Reading nanobody variants against ribosomal protein bL21

How can a nanobody grip a surface where oily side chains on short strands lie beside a polar, glycine-containing loop? Nonpolar groups gain from being shielded from water, while polar groups need new partners when they are buried. This is the problem posed by a site on large ribosomal subunit protein bL21 from Bacillus cereus.

Target sequence: MYAIIETGGKQIKVEAGQAIYIEKLDVEAGETVTFDKVLFVGGENVKVGSPVVEGATVTAKVEKQGRAKKIIVFKYKAKKNNRKKQGHRQPYTKLVVEAINA

Starting nanobody: EVQLVESGGGLVQPGGSLTLSCAASGSTSDIIFTAWYRQAPGKKRELVAGIQSDGTLSYMDSVKGRFTISRDNAKNSVYLQMNSLRAEDTAVYYCAAFRLDSSGRLLPYWGQGTLVTVSS

Folding the sequences together gives this model.
Amino acid sequence: MYAIIETGGKQIKVEAGQAIYIEKLDVEAGETVTFDKVLFVGGENVKVGSPVVEGATVTAKVEKQGRAKKIIVFKYKAKKNNRKKQGHRQPYTKLVVEAINA
Amino acid sequence: EVQLVESGGGLVQPGGSLTLSCAASGSTSDIIFTAWYRQAPGKKRELVAGIQSDGTLSYMDSVKGRFTISRDNAKNSVYLQMNSLRAEDTAVYYCAAFRLDSSGRLLPYWGQGTLVTVSS
């Protein structure tokens, strides 16, 4: 059984026991997060949202807050005197999906 | 973009059979679920049968054993074989496809519908 949830303006396919990485939430490690925007439940008993599956939720436990691997922004420069190579690490929240309640 | 074209509807007697066809074209590689829905006058549109990308089939209880959904990937087509038809099966039947795009959005696509009338 899997679900497609919407969080932070993005849709994510999830299964129980799966680690997921989403845009940083204001939560602490060990907290349980409930996602109530379930768009689709797949598996033996399909449920399709209109736009959400009413009464369906996904619960996940916050494992940590972190930052993504360094992102290097490339710009083609004709001159060597411009050295603006900066690392950027996108903040994220890591969660482990505990249950799909459909 | 996904375009869906239904065919095969018509008038049939109780106990009869029909085969509905749904031809898909466009960007079909990311479809996760293709299904037949139906809507009788004054009723909500309801899921009749569906097929997931991994081949998993689902049916509403009232059609189990009478309806069979199938897929022909070479023709980008999905079929609904309807046997032992009853008056309660009278509805407009819609093909639907649900595509998960590269940004993770679940996008529904609908055909125009095909009328099935089961009457003596």

Every structure and every shift in binding described here is computed, and none has been checked by experiment. Numbering runs sequentially along each chain and follows no antibody scheme. Residues belong to the binder unless identified as the target's.

At the start, Ile32 and Phe33 in the first binding loop, CDR1, rest on target Phe40, and Phe33 also meets target Val46 and Val48. In CDR2, Gln52 hydrogen-bonds to the backbone of target Gly43 and lies against target Val46. In CDR3, Phe98, Leu100 and Arg105 meet target Val48, Ile4 and Gln11, respectively. Leu106 touches target Phe40 and makes a backbone hydrogen bond to target Gln11. Each variant is built on, and compared with, the best design so far, called the parent.

Variant 1. What does p.Phe33Tyr/p.Phe98Val/p.Gly104His/p.Arg105Gly do?

Prediction: The set is tolerated, ranking about level, and the parent stays. Tyr33 keeps the old ring's partners, and the smaller Val98 still reaches target Val48. Around target Gln11, position 104 loses a faint contact, Gly105 only grazes it, and Leu106 loses its hydrogen bond. Possibly in compensation, Leu100 now meets that glutamine and Gln52 hydrogen-bonds to target Tyr2.

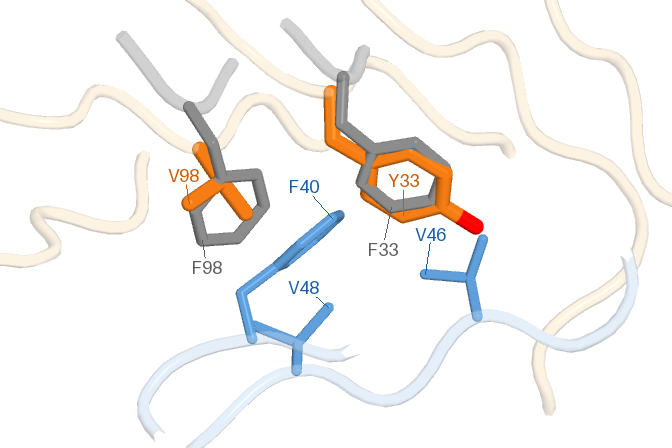
The edits p.Phe33Tyr/p.Phe98Val beside target Phe40, Val46 and Val48, with old side chains gray, new ones orange and target residues blue. Only one of the repeated predictions is pictured each time, with dashes for its possible hydrogen bonds; the text counts only contacts that most of the models share.

Variant 2. How does p.Gln52Glu/p.Leu57Pro/p.Asp101Ser/p.Pro108Lys fare?

Prediction: It ranks far worse, with no reliable bound arrangement. Only Gln52 among these has steady target contacts in the parent. Glutamate cannot donate a hydrogen bond as the amide can, which may matter at target Gly43, but Pro57 could also distort CDR2.

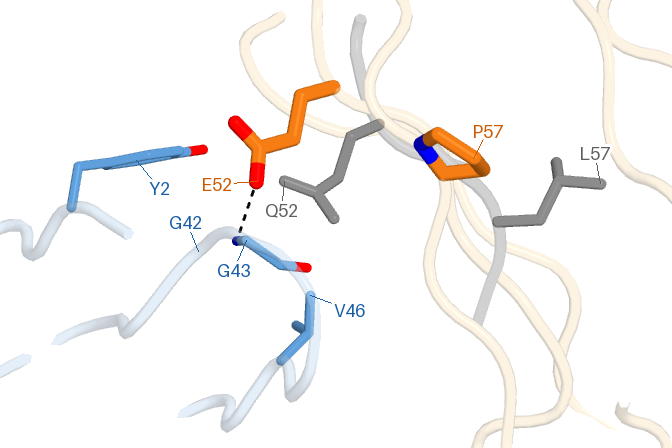
The edits p.Gln52Glu/p.Leu57Pro with target Tyr2, Gly42, Gly43 and Val46.

Variant 3. What follows from p.Phe33Tyr/p.Gln52Ala/p.Gly104Asn/p.Leu106Asn?

Prediction: Binding is much less likely, by the model, and the binder's placement is uncertain. Ala52 lacks the amide that reaches target Gly43, and Asn106 is polar where leucine covers target Phe40. Both are plausible causes, more so than the previously tolerated Tyr33, but neither is isolated.

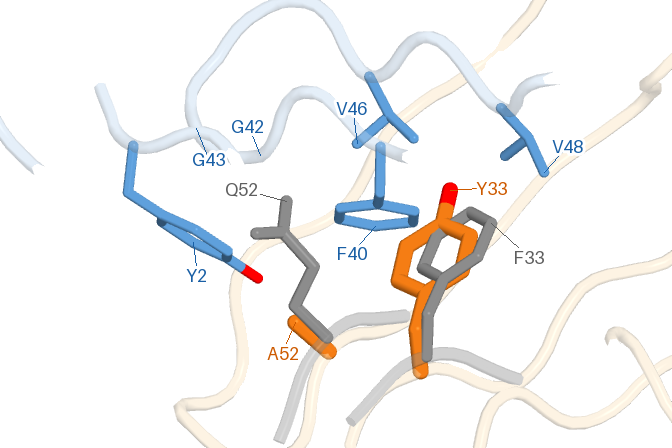
The edits p.Phe33Tyr/p.Gln52Ala laid onto the parent's pose near target Phe40, Gly43, Val46 and Val48.

Variant 4. What about p.Phe33Pro alone?

Prediction: A large loss is predicted, and no dependable pose emerges. Proline removes the ring lying across target Phe40, Val46 and Val48. It also restricts the backbone, so a misshapen CDR1 may matter as much as the missing contacts.

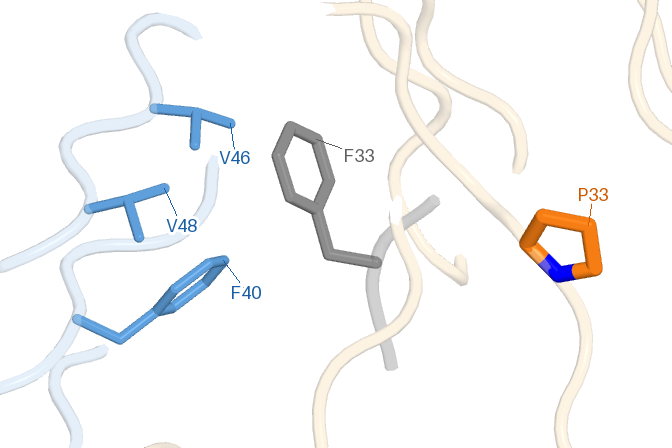
The edit p.Phe33Pro on the parent's pose, with target Phe40, Val46 and Val48.

Variant 5. How does CDR2 respond to p.Gln52Phe?

Prediction: The edit is expected to reduce affinity greatly, and the complex cannot be modelled with confidence. Phenylalanine is nonpolar like target Val46, but it cannot replace the hydrogen bond to target Gly43 and may be too bulky beside that loop.

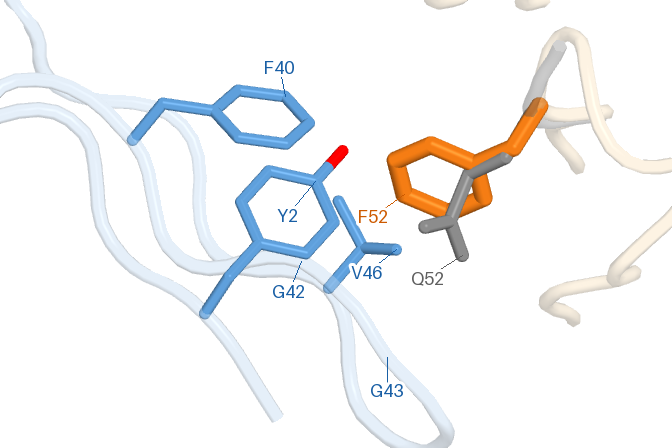
The edit p.Gln52Phe on the parent's pose, with target Tyr2, Phe40, Gly43 and Val46.

Variant 6. Does p.Ser103Thr matter?

Prediction: It is tolerated, with no clear change in rank, and is not carried forward. Ser103 in CDR3 only brushes target Gln11, and threonine makes no lasting contact, so little seems to be at stake.

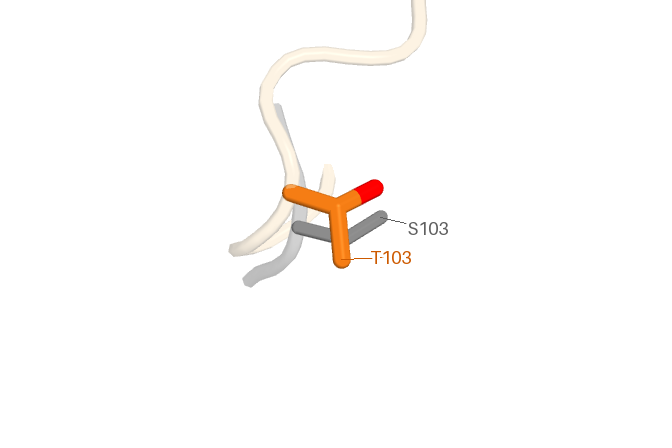
The edit p.Ser103Thr, with the parent laid onto the new pose and no target residue near enough to draw.

Variant 7. What is the effect of p.Phe98Asp?

Prediction: It is predicted to be severely damaging, leaving no trustworthy pose. Phe98 rests on target Val48, as valine does in variant 1. The trouble is therefore probably a charge placed against a nonpolar group, more than the loss of the ring.

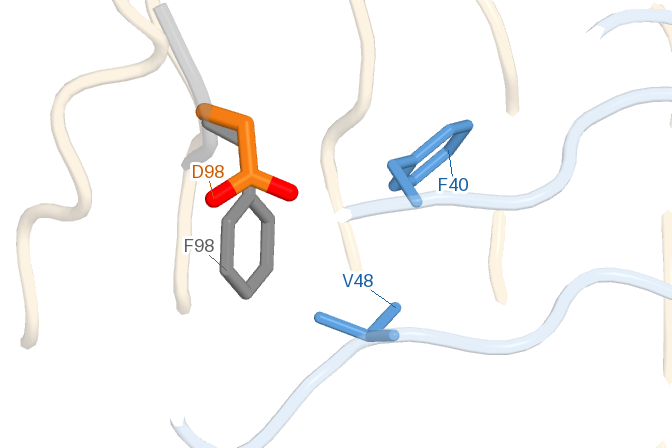
The edit p.Phe98Asp on the parent's pose, beside target Phe40 and Val48.

Variant 8. Where does p.Phe33His/p.Thr56Asn/p.Phe98Arg/p.Leu106Ile rank?

Prediction: It ranks far worse, and its contacts cannot be assigned reliably. Polar or charged groups replace both rings on target Val48, while Ile106 changes the shape offered to target Phe40. Thr56 only skims target Gly43 in the parent. Poorer nonpolar packing is a reasonable explanation, though no single edit can be blamed.

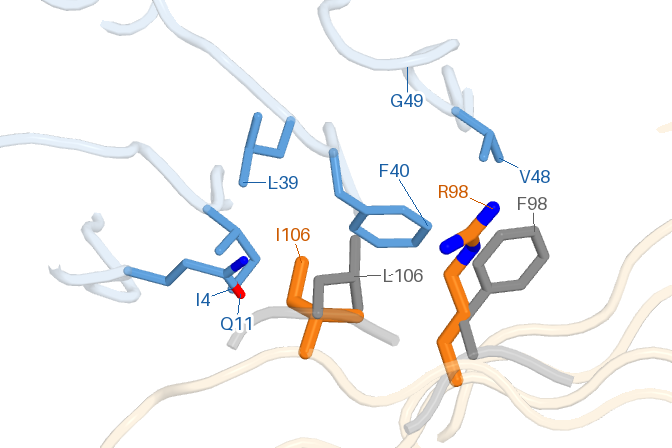
The edits p.Leu106Ile/p.Phe98Arg with target Ile4, Gln11, Leu39, Phe40 and Val48.

Variant 9. What does p.Arg99Val change?

Prediction: The rank hardly moves, and the parent is retained. Neither side chain at this CDR3 position steadily touches the target. Elsewhere, Gln52 gains a hydrogen bond to target Tyr2 and contact with target Gly42, and Thr56 settles against target Gly43. Leu106 loses its bond to target Gln11, so these shifts may cancel.

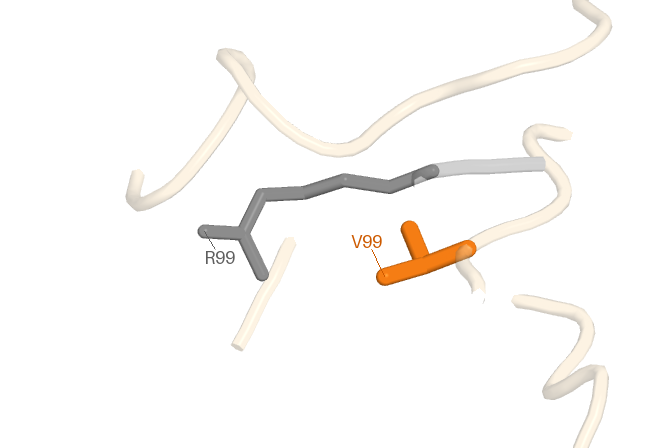
The edit p.Arg99Val, with no target residue within drawing range.

Variant 10. What comes of p.Gln52Asp/p.Phe98Gly/p.Arg99Lys/p.Ser102Pro?

Prediction: This variant is far less likely to bind, by the model, and finds no convincing placement. Asp52 is shorter than glutamine and lacks its donor for target Gly43, while Gly98 leaves no side chain for target Val48. Positions 99 and 102 have no steady contacts to lose but could alter the shape of CDR3.

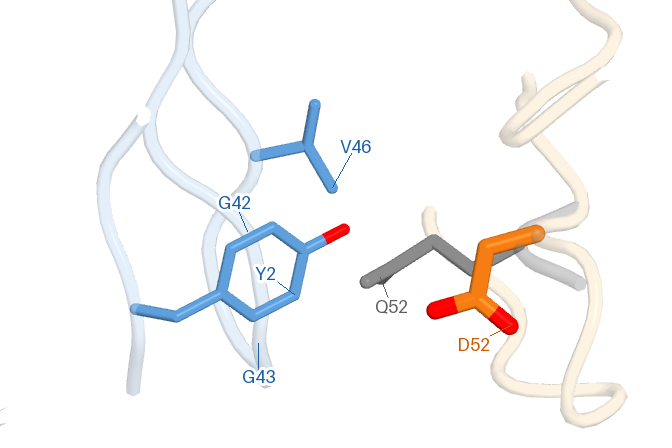
The edit p.Gln52Asp on the parent's pose, with target Tyr2, Gly42, Gly43 and Val46.

Variant 11. How does CDR1 take p.Ile32Arg?

Prediction: The edit is predicted to be damaging, and the pose becomes uncertain. Isoleucine offers target Phe40 a compact nonpolar surface, which a long, charged arginine probably matches poorly. The starting design remains the parent.

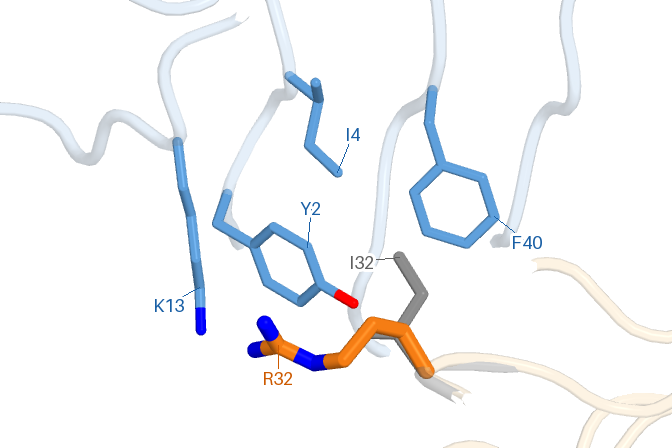
The edit p.Ile32Arg on the parent's pose, with target Tyr2, Ile4, Lys13 and Phe40.

Variant 12. What comes of p.Phe33Leu/p.Ser58Asn/p.Arg99Val/p.Pro108Lys?

Prediction: A large gain is predicted, and all four edits pass into the new parent. Leu33 keeps target Phe40 but gives up target Val46 and Val48. In CDR2, where Ser58 only grazes the target loop, Asn58 hydrogen-bonds to the backbone of target Glu44 and lies against target Val46. Lys108 in CDR3 bonds to the backbone of target Gly49, where proline has no steady contact, and position 99 stays off the interface. The longer reach of Asn58 is an appealing explanation, but this comparison cannot divide the credit.

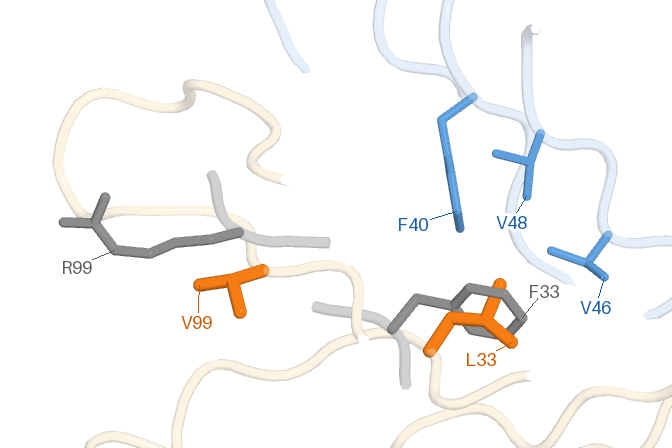
The edits p.Phe33Leu/p.Arg99Val with target Phe40, Val46 and Val48.

Variant 13. What does p.Lys108Ser do to this parent?

Prediction: It is expected to enhance affinity and is carried forward. The hydrogen bond to target Gly49 disappears, and serine makes no steady contact in its place. The contacts do not explain the gain, but they suggest that this bond is dispensable.

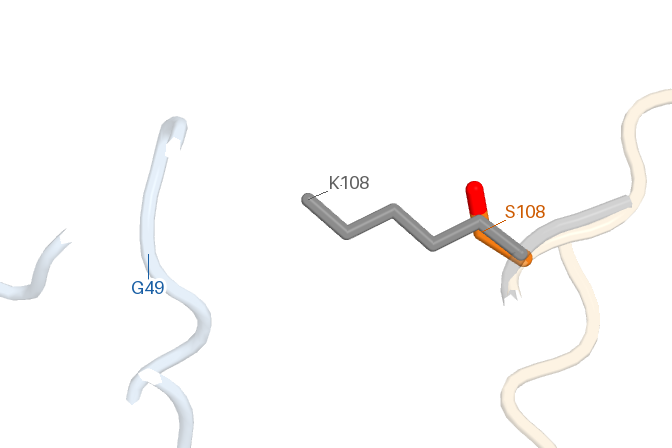
The edit p.Lys108Ser near target Gly49.

Variant 14. How does p.Gly104Leu fare?

Prediction: It ranks worse and is set aside. Glycine and leucine alike only brush target Gln11, so the contacts offer no explanation. Leucine may leave an oily group exposed or change how CDR3 turns.

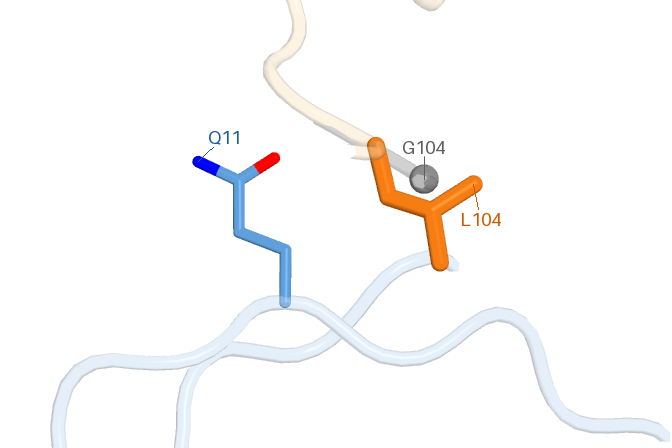
The edit p.Gly104Leu near target Gln11.

Variant 15. What is the effect of p.Ile32Val/p.Thr56Lys/p.Arg105Lys/p.Leu106Met?

Prediction: The set is expected to reduce affinity sharply. Val32 retains target Phe40, Lys56 leans more firmly on target Gly43, and Lys105 loses a faint touch on target Gln11. The parent's Leu106 meets target Ile4, Leu39 and Phe40 and bonds to target Gln11. Of these partners Met106 keeps only the phenylalanine, shifting toward target Val48 and Gly49. This displacement may outweigh new contacts from Leu33 to target Val46 and from Gln52 to target Tyr2 and Gly42, although the edits are not separated.

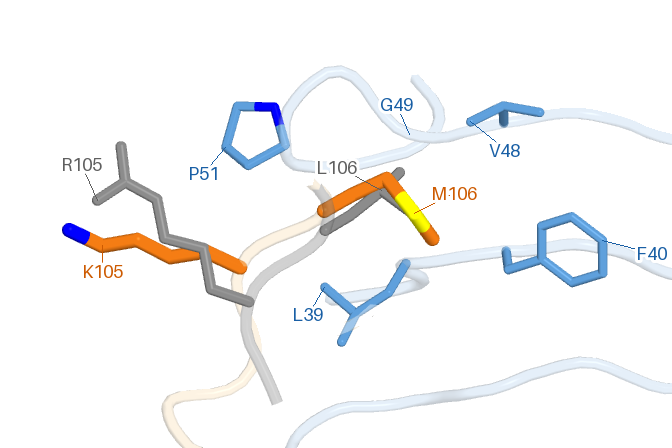
The edits p.Leu106Met/p.Arg105Lys, with the parent laid onto the new pose, near target Leu39, Phe40, Val48 and Gly49.

Variant 16. What happens with p.Asn58Met?

Prediction: It ranks far worse and yields no reliable complex. In this parent, Asn58 hydrogen-bonds to the backbone of target Gly43 and Glu44 while touching target Val46. Methionine could offer nonpolar contact but cannot donate hydrogen bonds, which suggests that the amide helps anchor the target loop.

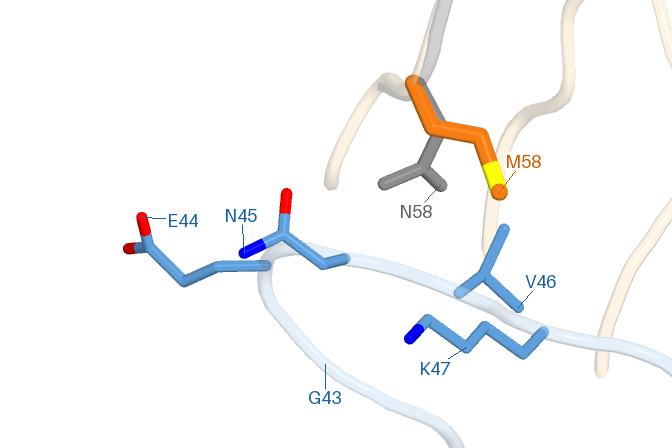
The edit p.Asn58Met on the parent's pose, beside target Gly43 through Lys47.

Variant 17. How does p.Leu106Lys compare?

Prediction: It is less likely to bind, by the model, so leucine stays. Lys106 preserves the backbone bond to target Gln11 and contact with target Leu39, but loses target Ile4 and Phe40. Gln52 also slips off target Val46. Since the bond survives, the loss points to the value of leucine's branched nonpolar side chain.

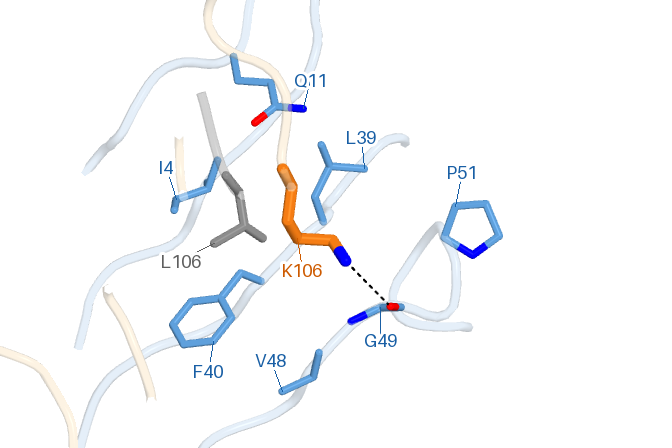
The edit p.Leu106Lys with target Ile4, Gln11, Leu39 and Phe40.

Variant 18. What does p.Gly104Pro do?

Prediction: It is predicted to be advantageous and joins the parent. Pro104 grazes target Gln11, as glycine does, and also target Ile12. Such light contact hardly explains the gain. Proline may hold CDR3 in a suitable turn, a restraint that leucine at this position would not provide.

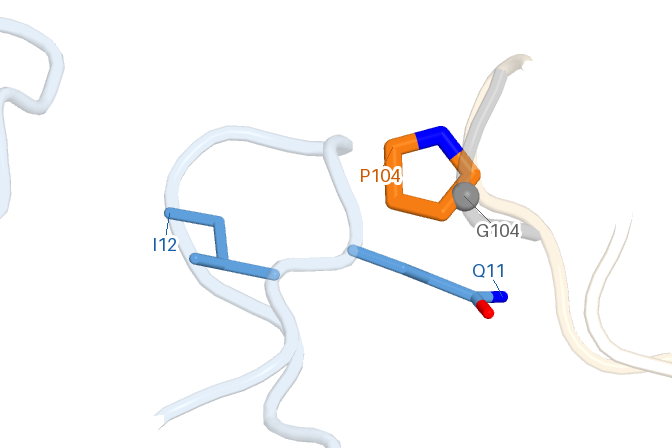
The edit p.Gly104Pro near target Gln11 and Ile12.

Variant 19. What follows from p.Arg105Ala?

Prediction: A loss is predicted, so arginine stays. Ala105 makes a backbone hydrogen bond to target Gln11, which Arg105 only skims, but Leu106 loses its own bond there and Gln52 leaves target Val46. Thr56 and Asn58 gain contact with target Gly43, and Leu100 with target Gln11. The contacts do not settle the cause, since variants 1 and 9 lose the Leu106 bond without a drop in rank, and variant 1 also lacks the arginine.

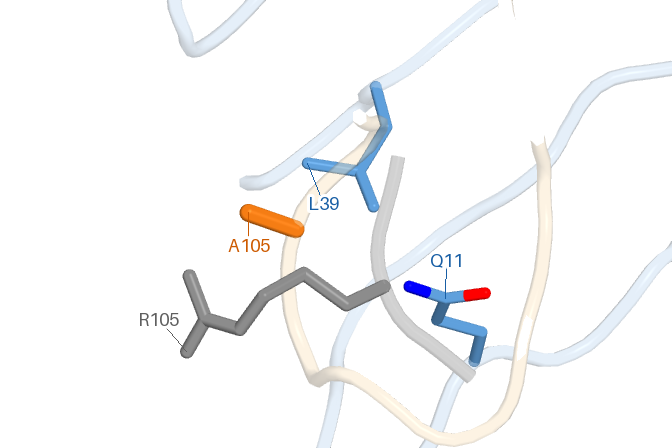
The edit p.Arg105Ala, with the parent laid onto the new pose, near target Gln11 and Leu39.

The best design overall is variant 18, which carries p.Phe33Leu/p.Ser58Asn/p.Arg99Val/p.Gly104Pro/p.Pro108Ser relative to the start. It ranks far better than the starting nanobody, and its interface is modelled with confidence.

Its sequence: EVQLVESGGGLVQPGGSLTLSCAASGSTSDIILTAWYRQAPGKKRELVAGIQSDGTLNYMDSVKGRFTISRDNAKNSVYLQMNSLRAEDTAVYYCAAFVLDSSPRLLSYWGQGTLVTVSS

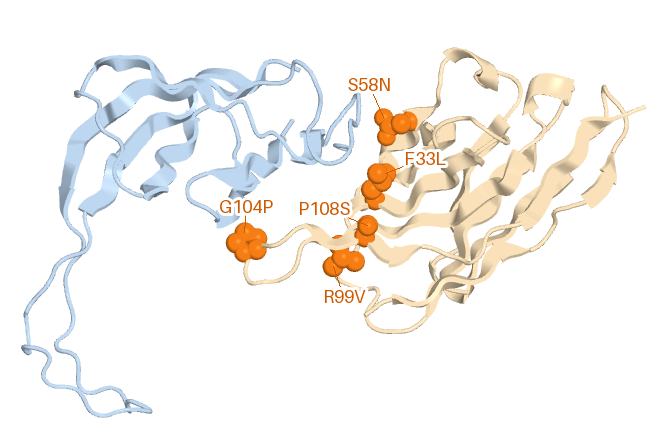
The whole final complex, with the target pale blue, the binder pale orange and side chains that differ from the start as orange spheres.

For this target, the predictions favor nonpolar side chains over its oily patch: Ile32 and Leu33 on target Phe40, Phe98 on target Val48, Leu100 against target Ile4 and Lys13, and Leu106 on target Leu39 and Phe40, with a backbone bond to target Gln11. At the neighbouring loop they favor neutral amides, Gln52 and Asn58, which bond to the backbone of target Gly43 and Glu44 while resting on target Val46. At the margins they prefer proline at 104 and serine over lysine at 108, while positions 99 and 103 appear more forgiving.

The predictions argue against charge at 32, 98 or 106, proline at 33, leucine at 104, alanine at 105, and large nonpolar replacements for either amide. Extra contacts alone do not earn a better rank. The favored binder covers the nonpolar patch with nonpolar groups and gives the target loop's backbone suitable hydrogen-bond partners.